# Changing a nanobody against ribosomal protein mL53

The target is mL53, a protein of the large subunit of the mitochondrial ribosome, here from Dothideomycetes fungi.

Target sequence: MRSIAPTSCRRLACLPSSSSSQHPLLPAIMITRFLTDVRVTFNPFSLRSKPARLFLSLIPPNARSDGMKIESKMLPRTSKEPASLALKFKDGKEMNLNLDKMRIPEVMEEVDRHSRQLARKEELNGN

The binder is a 122-residue nanobody, numbered sequentially along its chain.

Starting design: QVQLAESGGGLVQAGGSLRLSCAASGRTDDLSWMGWFRQAPGKERDFVAGILFHHDLIYYADSVKGRFTITRDNYKNTLYLQMDSLKPEDTAVYYCKGAGAYHYDYYESDVWGQGTLVTVSS

Predicted structure:
Amino acid sequence: MRSIAPTSCRRLACLPSSSSSQHPLLPAIMITRFLTDVRVTFNPFSLRSKPARLFLSLIPPNARSDGMKIESKMLPRTSKEPASLALKFKDGKEMNLNLDKMRIPEVMEEVDRHSRQLARKEELNGN
Amino acid sequence: QVQLAESGGGLVQAGGSLRLSCAASGRTDDLSWMGWFRQAPGKERDFVAGILFHHDLIYYADSVKGRFTITRDNYKNTLYLQMDSLKPEDTAVYYCKGAGAYHYDYYESDVWGQGTLVTVSS
């Protein structure tokens, strides 16, 4: 049972974000709907696999059934290649991130920056 | 704390099969990955197979693909390794490893079992 949700007020019945500048969007949730391909590359002998595992936890469980391709690639024991994340977006943009050098909030911001651009483009095109 | 206990090792003739088990107990809710490693006499510990719990991504070392099958029973918090078509080169102590992913600062280390010996005779 997690009781982390309630911080300053009870989230169950939290009084409305009445002054919430918070539009219906959730803060700190990575925008994943524009991703089409996710490949995580890691060395299973290294603690460096933790960022890869954390990133996968941020992807919704129904993403594969919605069409996202999610796969992993194991690096050999002797490999000096860093843990990495290869992403492809619906517009064809490819992004390759070095997970050895990045913390997860930085990864999320890189993904969200491009996703927000795509969201804006969607709005302009008729929605 | 998570604790891991392996079982199922033993002596088997080449071509035979064994099934290893790794029971996880304690604070297992934080686990996001489990896997098998092995260490032959005089060699370094090598990766055998692993499963990433998010999206059920499974990976095998090339030397065991097609012969070994990793599975997980979420109800019992138990990881299995079905080993078929065993060869003398598969002789090793097999170790279970578990790792968490949530709250990077909160969950500090990976956990290893104590190992179970598999001997494959020709």

The site on the target combines helical residues (including Lys50, Arg53, Leu54, Leu56 and Ser57), strand residues (Phe42, Ile70, Ser72 and Met74) and loop residues (Pro44, Phe45 and Arg77). All structures and effects on binding described here are computed, and none has been tested by experiment.

## 1. A101L

The A101L candidate, built from the starting design, is predicted to be a far stronger binder. In CDR3, Ala101 only grazes the target's Leu54, whereas leucine rests against both Leu54 and Arg53. The longer nonpolar side chain probably covers helix surface that alanine leaves exposed. This change is carried forward.

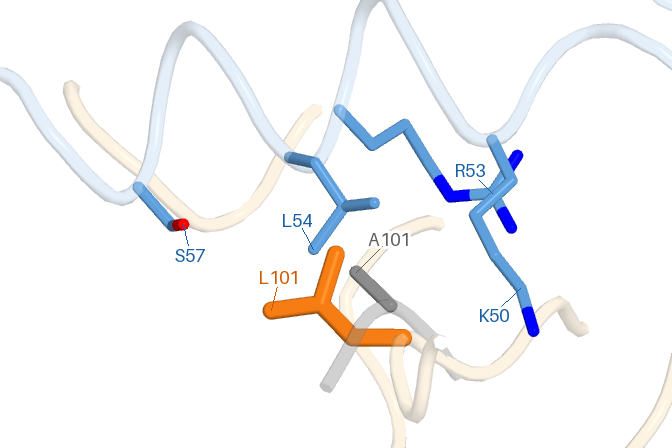
A101L beside the target's Lys50, Arg53, Leu54 and Ser57, with the old side chain gray, the new one orange and target residues blue. Here and below, any dashes link polar atoms that lie close in one sampled model; some don't hold up in repeat predictions, and the text doesn't count them.

## 2. L101I

With L101I, modelled binding is looser than for the best design so far. Isoleucine still meets the target's Arg53 and Leu54. Elsewhere, the binder's Glu108 gains a salt bridge to Arg53, while its Tyr106 loses contact with Lys50. Isoleucine branches closer to the backbone and may fit this helix less comfortably, so Leu101 stays.

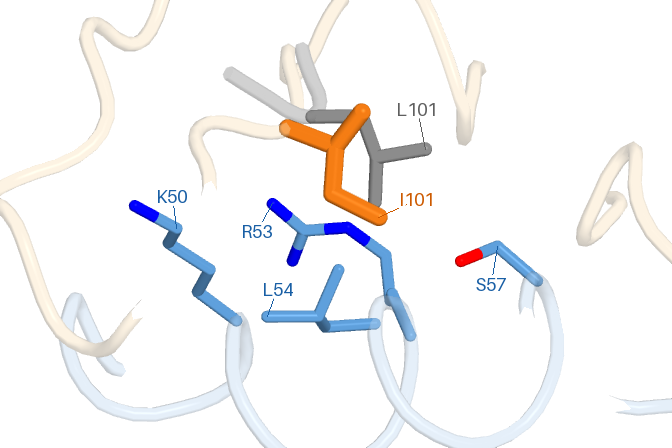
L101I with the target's Lys50, Arg53, Leu54 and Ser57.

## 3. A99H

A99H is a large predicted regression. Ala99 in CDR3 lightly touches the target's Arg53, and with histidine there the complex has no reliable pose. The ring may need more room than is available, and alanine is retained.

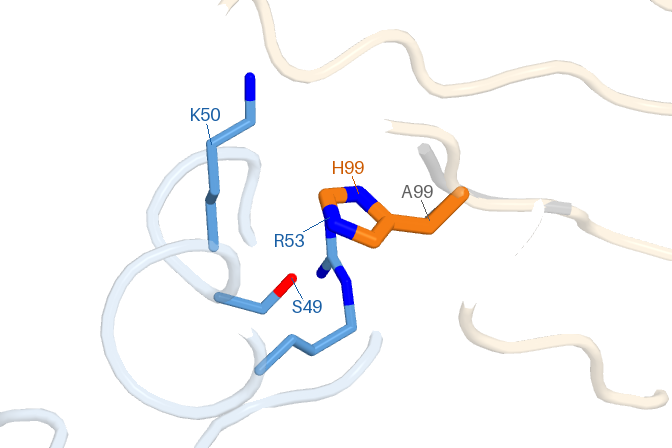
A99H laid onto the earlier design's pose, near the target's Ser49, Lys50 and Arg53.

## 4. S32R

The computed grip of S32R on the target loosens sharply. Ser32 in CDR1 forms a hydrogen bond with the target's Arg53, while the arginine version cannot be placed with confidence. Replacing a small hydroxyl group with a long, positive side chain beside another arginine plausibly causes both crowding and repulsion. Serine stays.

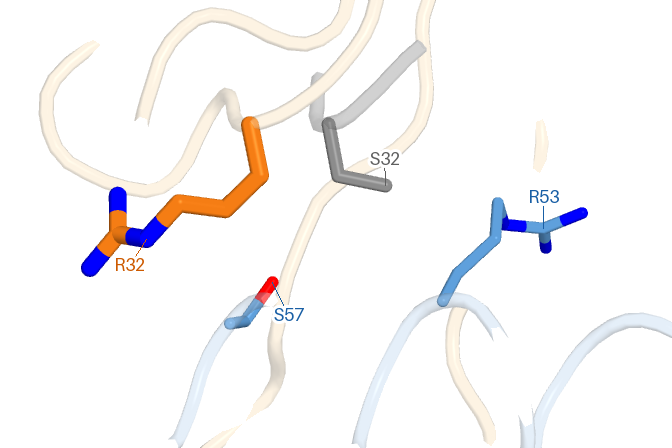
S32R with the target's Arg53 and Ser57.

## 5. L57M

The L57M candidate is predicted to be a weaker binder than the best design so far. Leu57 in CDR2 lies against the target's Leu56, Ile70, Glu71 and Ser72, and methionine keeps all but Leu56. The pose shifts, and the binder's Tyr59 gains a hydrogen bond to Ser72. Losing the nonpolar contact may outweigh that gain, so leucine remains.

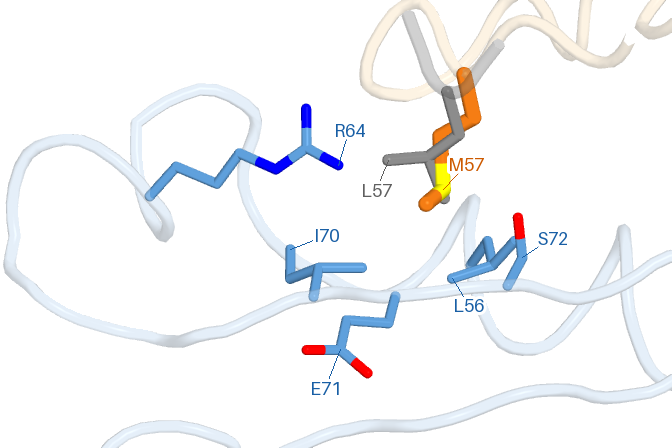
L57M among the target's Leu56, Arg64, Ile70, Glu71 and Ser72.

## 6. W33V

W33V is expected to bind more tightly. Trp33 in CDR1 contacts the target's Pro44 and Arg53, while valine meets Phe45 instead. The binder resettles, bringing its Tyr59 against Pro44 and Ser72, with a hydrogen bond to the latter. Its Phe47 leaves Pro44, Leu52 leaves Phe42 and Leu101 leaves Arg53.

Removing the bulky indole may allow a better overall fit despite these losses. The best design so far now carries A101L+W33V.

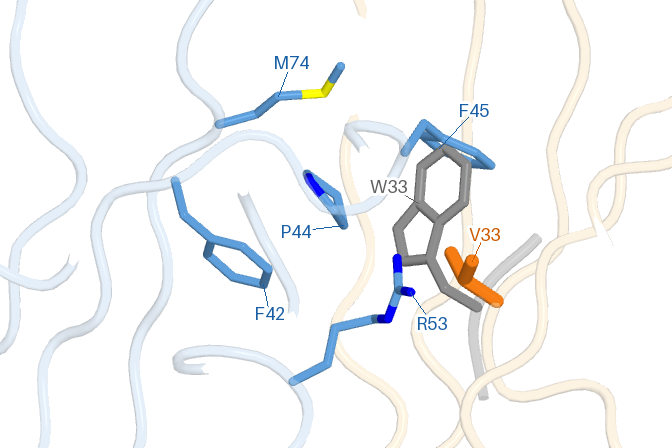
W33V with the target's Phe42, Pro44, Phe45, Arg53 and Met74.

## 7. G35E

G35E marks a steep predicted decline. Gly35 in CDR1 just brushes the target's Phe45, and glutamate leaves no dependable pose. There may be little room for a side chain here, particularly a charged one facing a nonpolar ring. Glycine is kept.

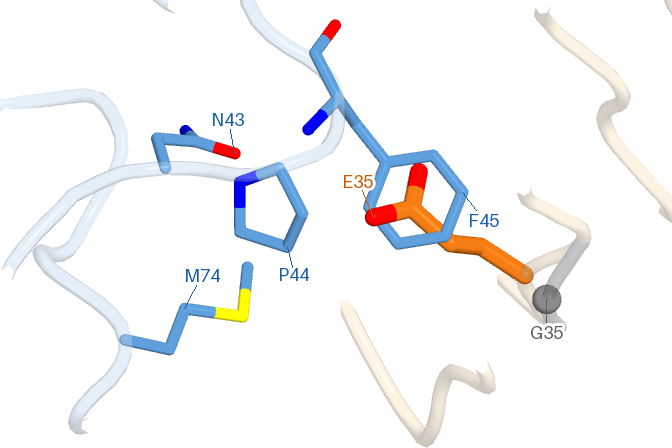
G35E laid onto the earlier design's pose, near the target's Asn43, Pro44, Phe45 and Met74.

## 8. L57I

With L57I, the modelled grip neither tightens nor loosens appreciably. The binder's Leu57 now touches the target's Leu56, Ile70 and Ser72. Isoleucine gives up Ile70, while the binder's Leu101 regains Arg53. Unlike methionine, isoleucine preserves the Leu56 contact, which may explain why it is tolerated. Leucine stays in place.

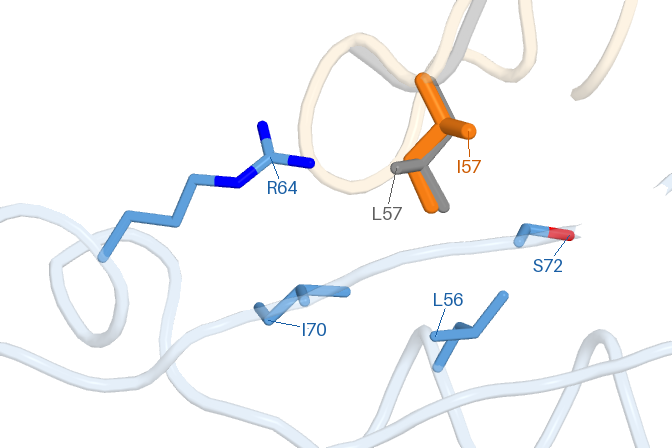
L57I with the target's Leu56, Arg64, Ile70 and Ser72.

## 9. V33F

The V33F candidate is predicted to be about as strong as the best design so far. The binder's Val33 contacts the target's Phe45, whereas phenylalanine reaches Met74 in a shifted pose. The framework residues Phe37 and Phe47 gain Pro44, and Arg45 gains Phe45, but the binder's Tyr59 loses Pro44 and Ser72.

These exchanges seem to balance, so the earlier gain over tryptophan does not mean that only a small residue fits. Valine is retained.

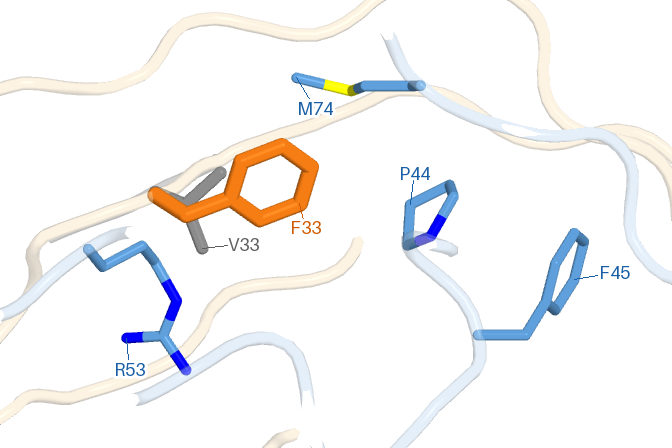
V33F with the target's Pro44, Phe45, Arg53 and Met74.

## 10. E108R

For E108R, computed binding is on par with the best design so far. Glu108 in CDR3 touches the target's Leu47 and forms a salt bridge with Arg53. Arginine only skims Leu47, and the pose moves. Since reversing the charge makes so little difference, this bridge probably contributes little net benefit. Glutamate remains.

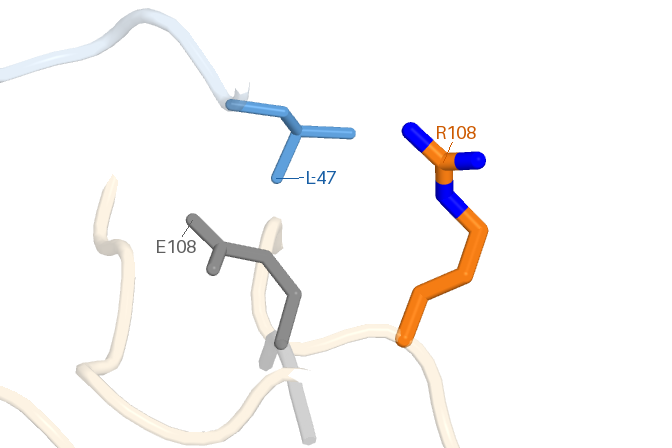
E108R near the target's Leu47, with the old binder laid onto the new pose.

## 11. F53L

F53L is a predicted improvement. At the binder's position 53, in CDR2, neither phenylalanine nor leucine makes lasting contact with the target. Elsewhere, the binder's Val33 and Leu101 both gain contact with the target's Arg53, while Glu108 loses Leu47. The effect appears indirect, perhaps through the way the loops settle, and the contacts do not establish its cause. The best design so far becomes A101L+W33V+F53L.

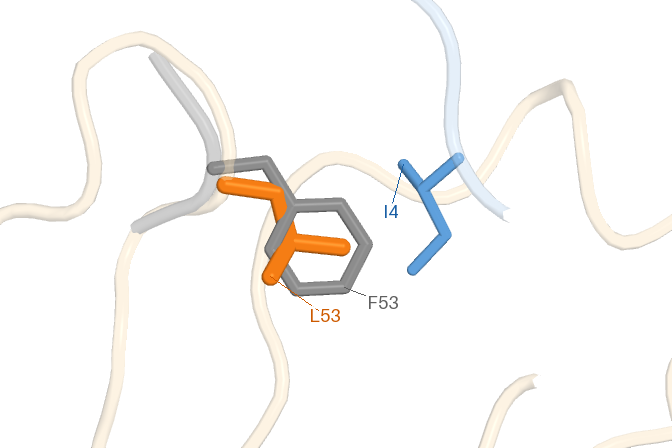
F53L and the target's Ile4, with the old binder laid onto the new pose.

## 12. T28Y

The predicted grip of T28Y is essentially unchanged. Neither threonine nor tyrosine at this CDR1 position holds a stable contact with the target, although the pose shifts. An aromatic ring presumably offers little without a surface to lie against, and threonine stays.

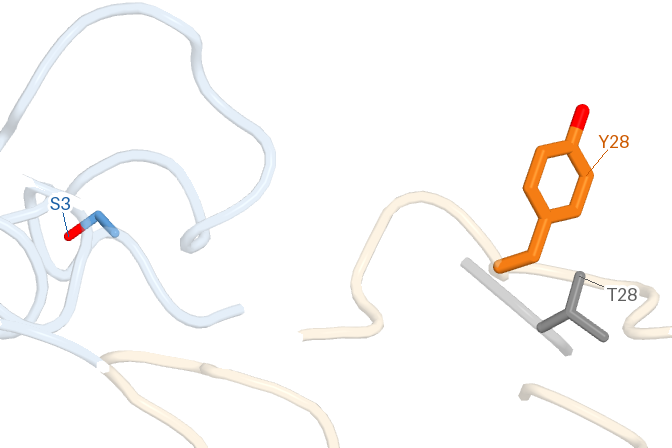
T28Y with the target's Ser3.

## 13. Y59V

The Y59V candidate is modelled as a far weaker binder. Tyr59 in CDR2 lies against the target's Pro44, Ser72 and Met74 and forms a hydrogen bond with Ser72. Valine still touches Ser72 and Met74 but loses Pro44 and the hydrogen bond. The pose also moves, and the binder's Leu52 leaves Leu56.

Tyrosine's ring and hydroxyl probably help seat the binder across loop and strand, though this candidate cannot separate their contributions. Tyr59 is kept.

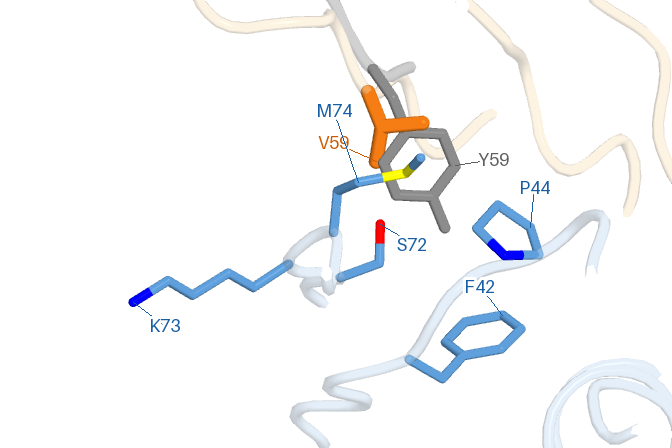
Y59V with the target's Phe42, Pro44, Ser72, Lys73 and Met74.

## 14. Y102D

Y102D is expected to bind about as tightly as the best design so far. Tyr102 in CDR3 touches the target's Leu54 and forms a hydrogen bond with Ser57, whereas aspartate has no persistent contact. The lost contacts do not explain the even result, which suggests that they are dispensable. Tyrosine nevertheless remains.

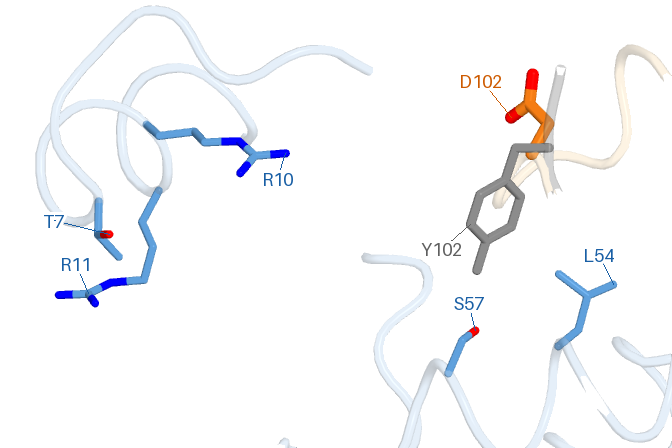
Y102D with the target's Thr7, Arg10, Arg11, Leu54 and Ser57.

## 15. G35S

G35S is a large regression in predicted binding. The binder's Gly35 barely meets the target's Phe45, and serine, like glutamate, yields no trustworthy pose. Because serine is small and neutral, charge alone cannot explain both results. Tight space or a need for glycine's backbone flexibility fits better, and glycine stays.

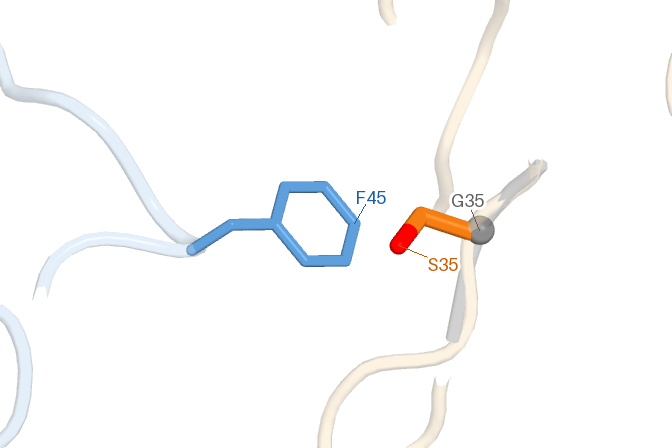
G35S laid onto the earlier design's pose, beside the target's Phe45.

## What this target wants from a binder

The best design overall is A101L+W33V+F53L. It has a confidently modelled interface and is predicted to bind far better than the starting design.

Final sequence: QVQLAESGGGLVQAGGSLRLSCAASGRTDDLSVMGWFRQAPGKERDFVAGILLHHDLIYYADSVKGRFTITRDNYKNTLYLQMDSLKPEDTAVYYCKGAGLYHYDYYESDVWGQGTLVTVSS

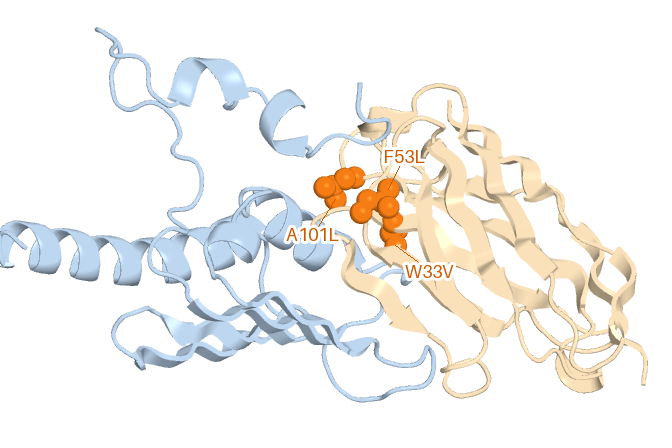
The whole final complex, with the target pale blue, the binder pale orange and side chains that differ from the start as orange spheres.

Along the target's helix, the predictions favor surrounding Arg53 with nonpolar packing and uncharged hydrogen-bond partners. The binder's Leu101 covers Arg53 and Leu54, Val33 spans Arg53 and Phe45, and Ser32 and the backbone of Gly100 supply hydrogen bonds to Arg53. On the strand side, they favor tyrosine at binder position 59 and a branched nonpolar residue at 57. Leucine is preferred to phenylalanine at binder position 53, apparently for indirect reasons.

Other contacts are present but were never varied. The binder's His55 forms hydrogen bonds with the target's backbone, Phe37 and Phe47 lie against Phe45, and Glu44 and Asp105 pair with Arg77 and Lys50, respectively.

The predictions argue most strongly against enlarging the binder's Ser32, Gly35 or Ala99 in the ways tried, or trimming Tyr59 to valine. They also disfavor alanine or isoleucine at 101, methionine at 57 and tryptophan at 33. Binder positions 28, 102 and 108 each tolerate the one change tried, so a visible hydrogen bond or salt bridge is not always one the design depends on.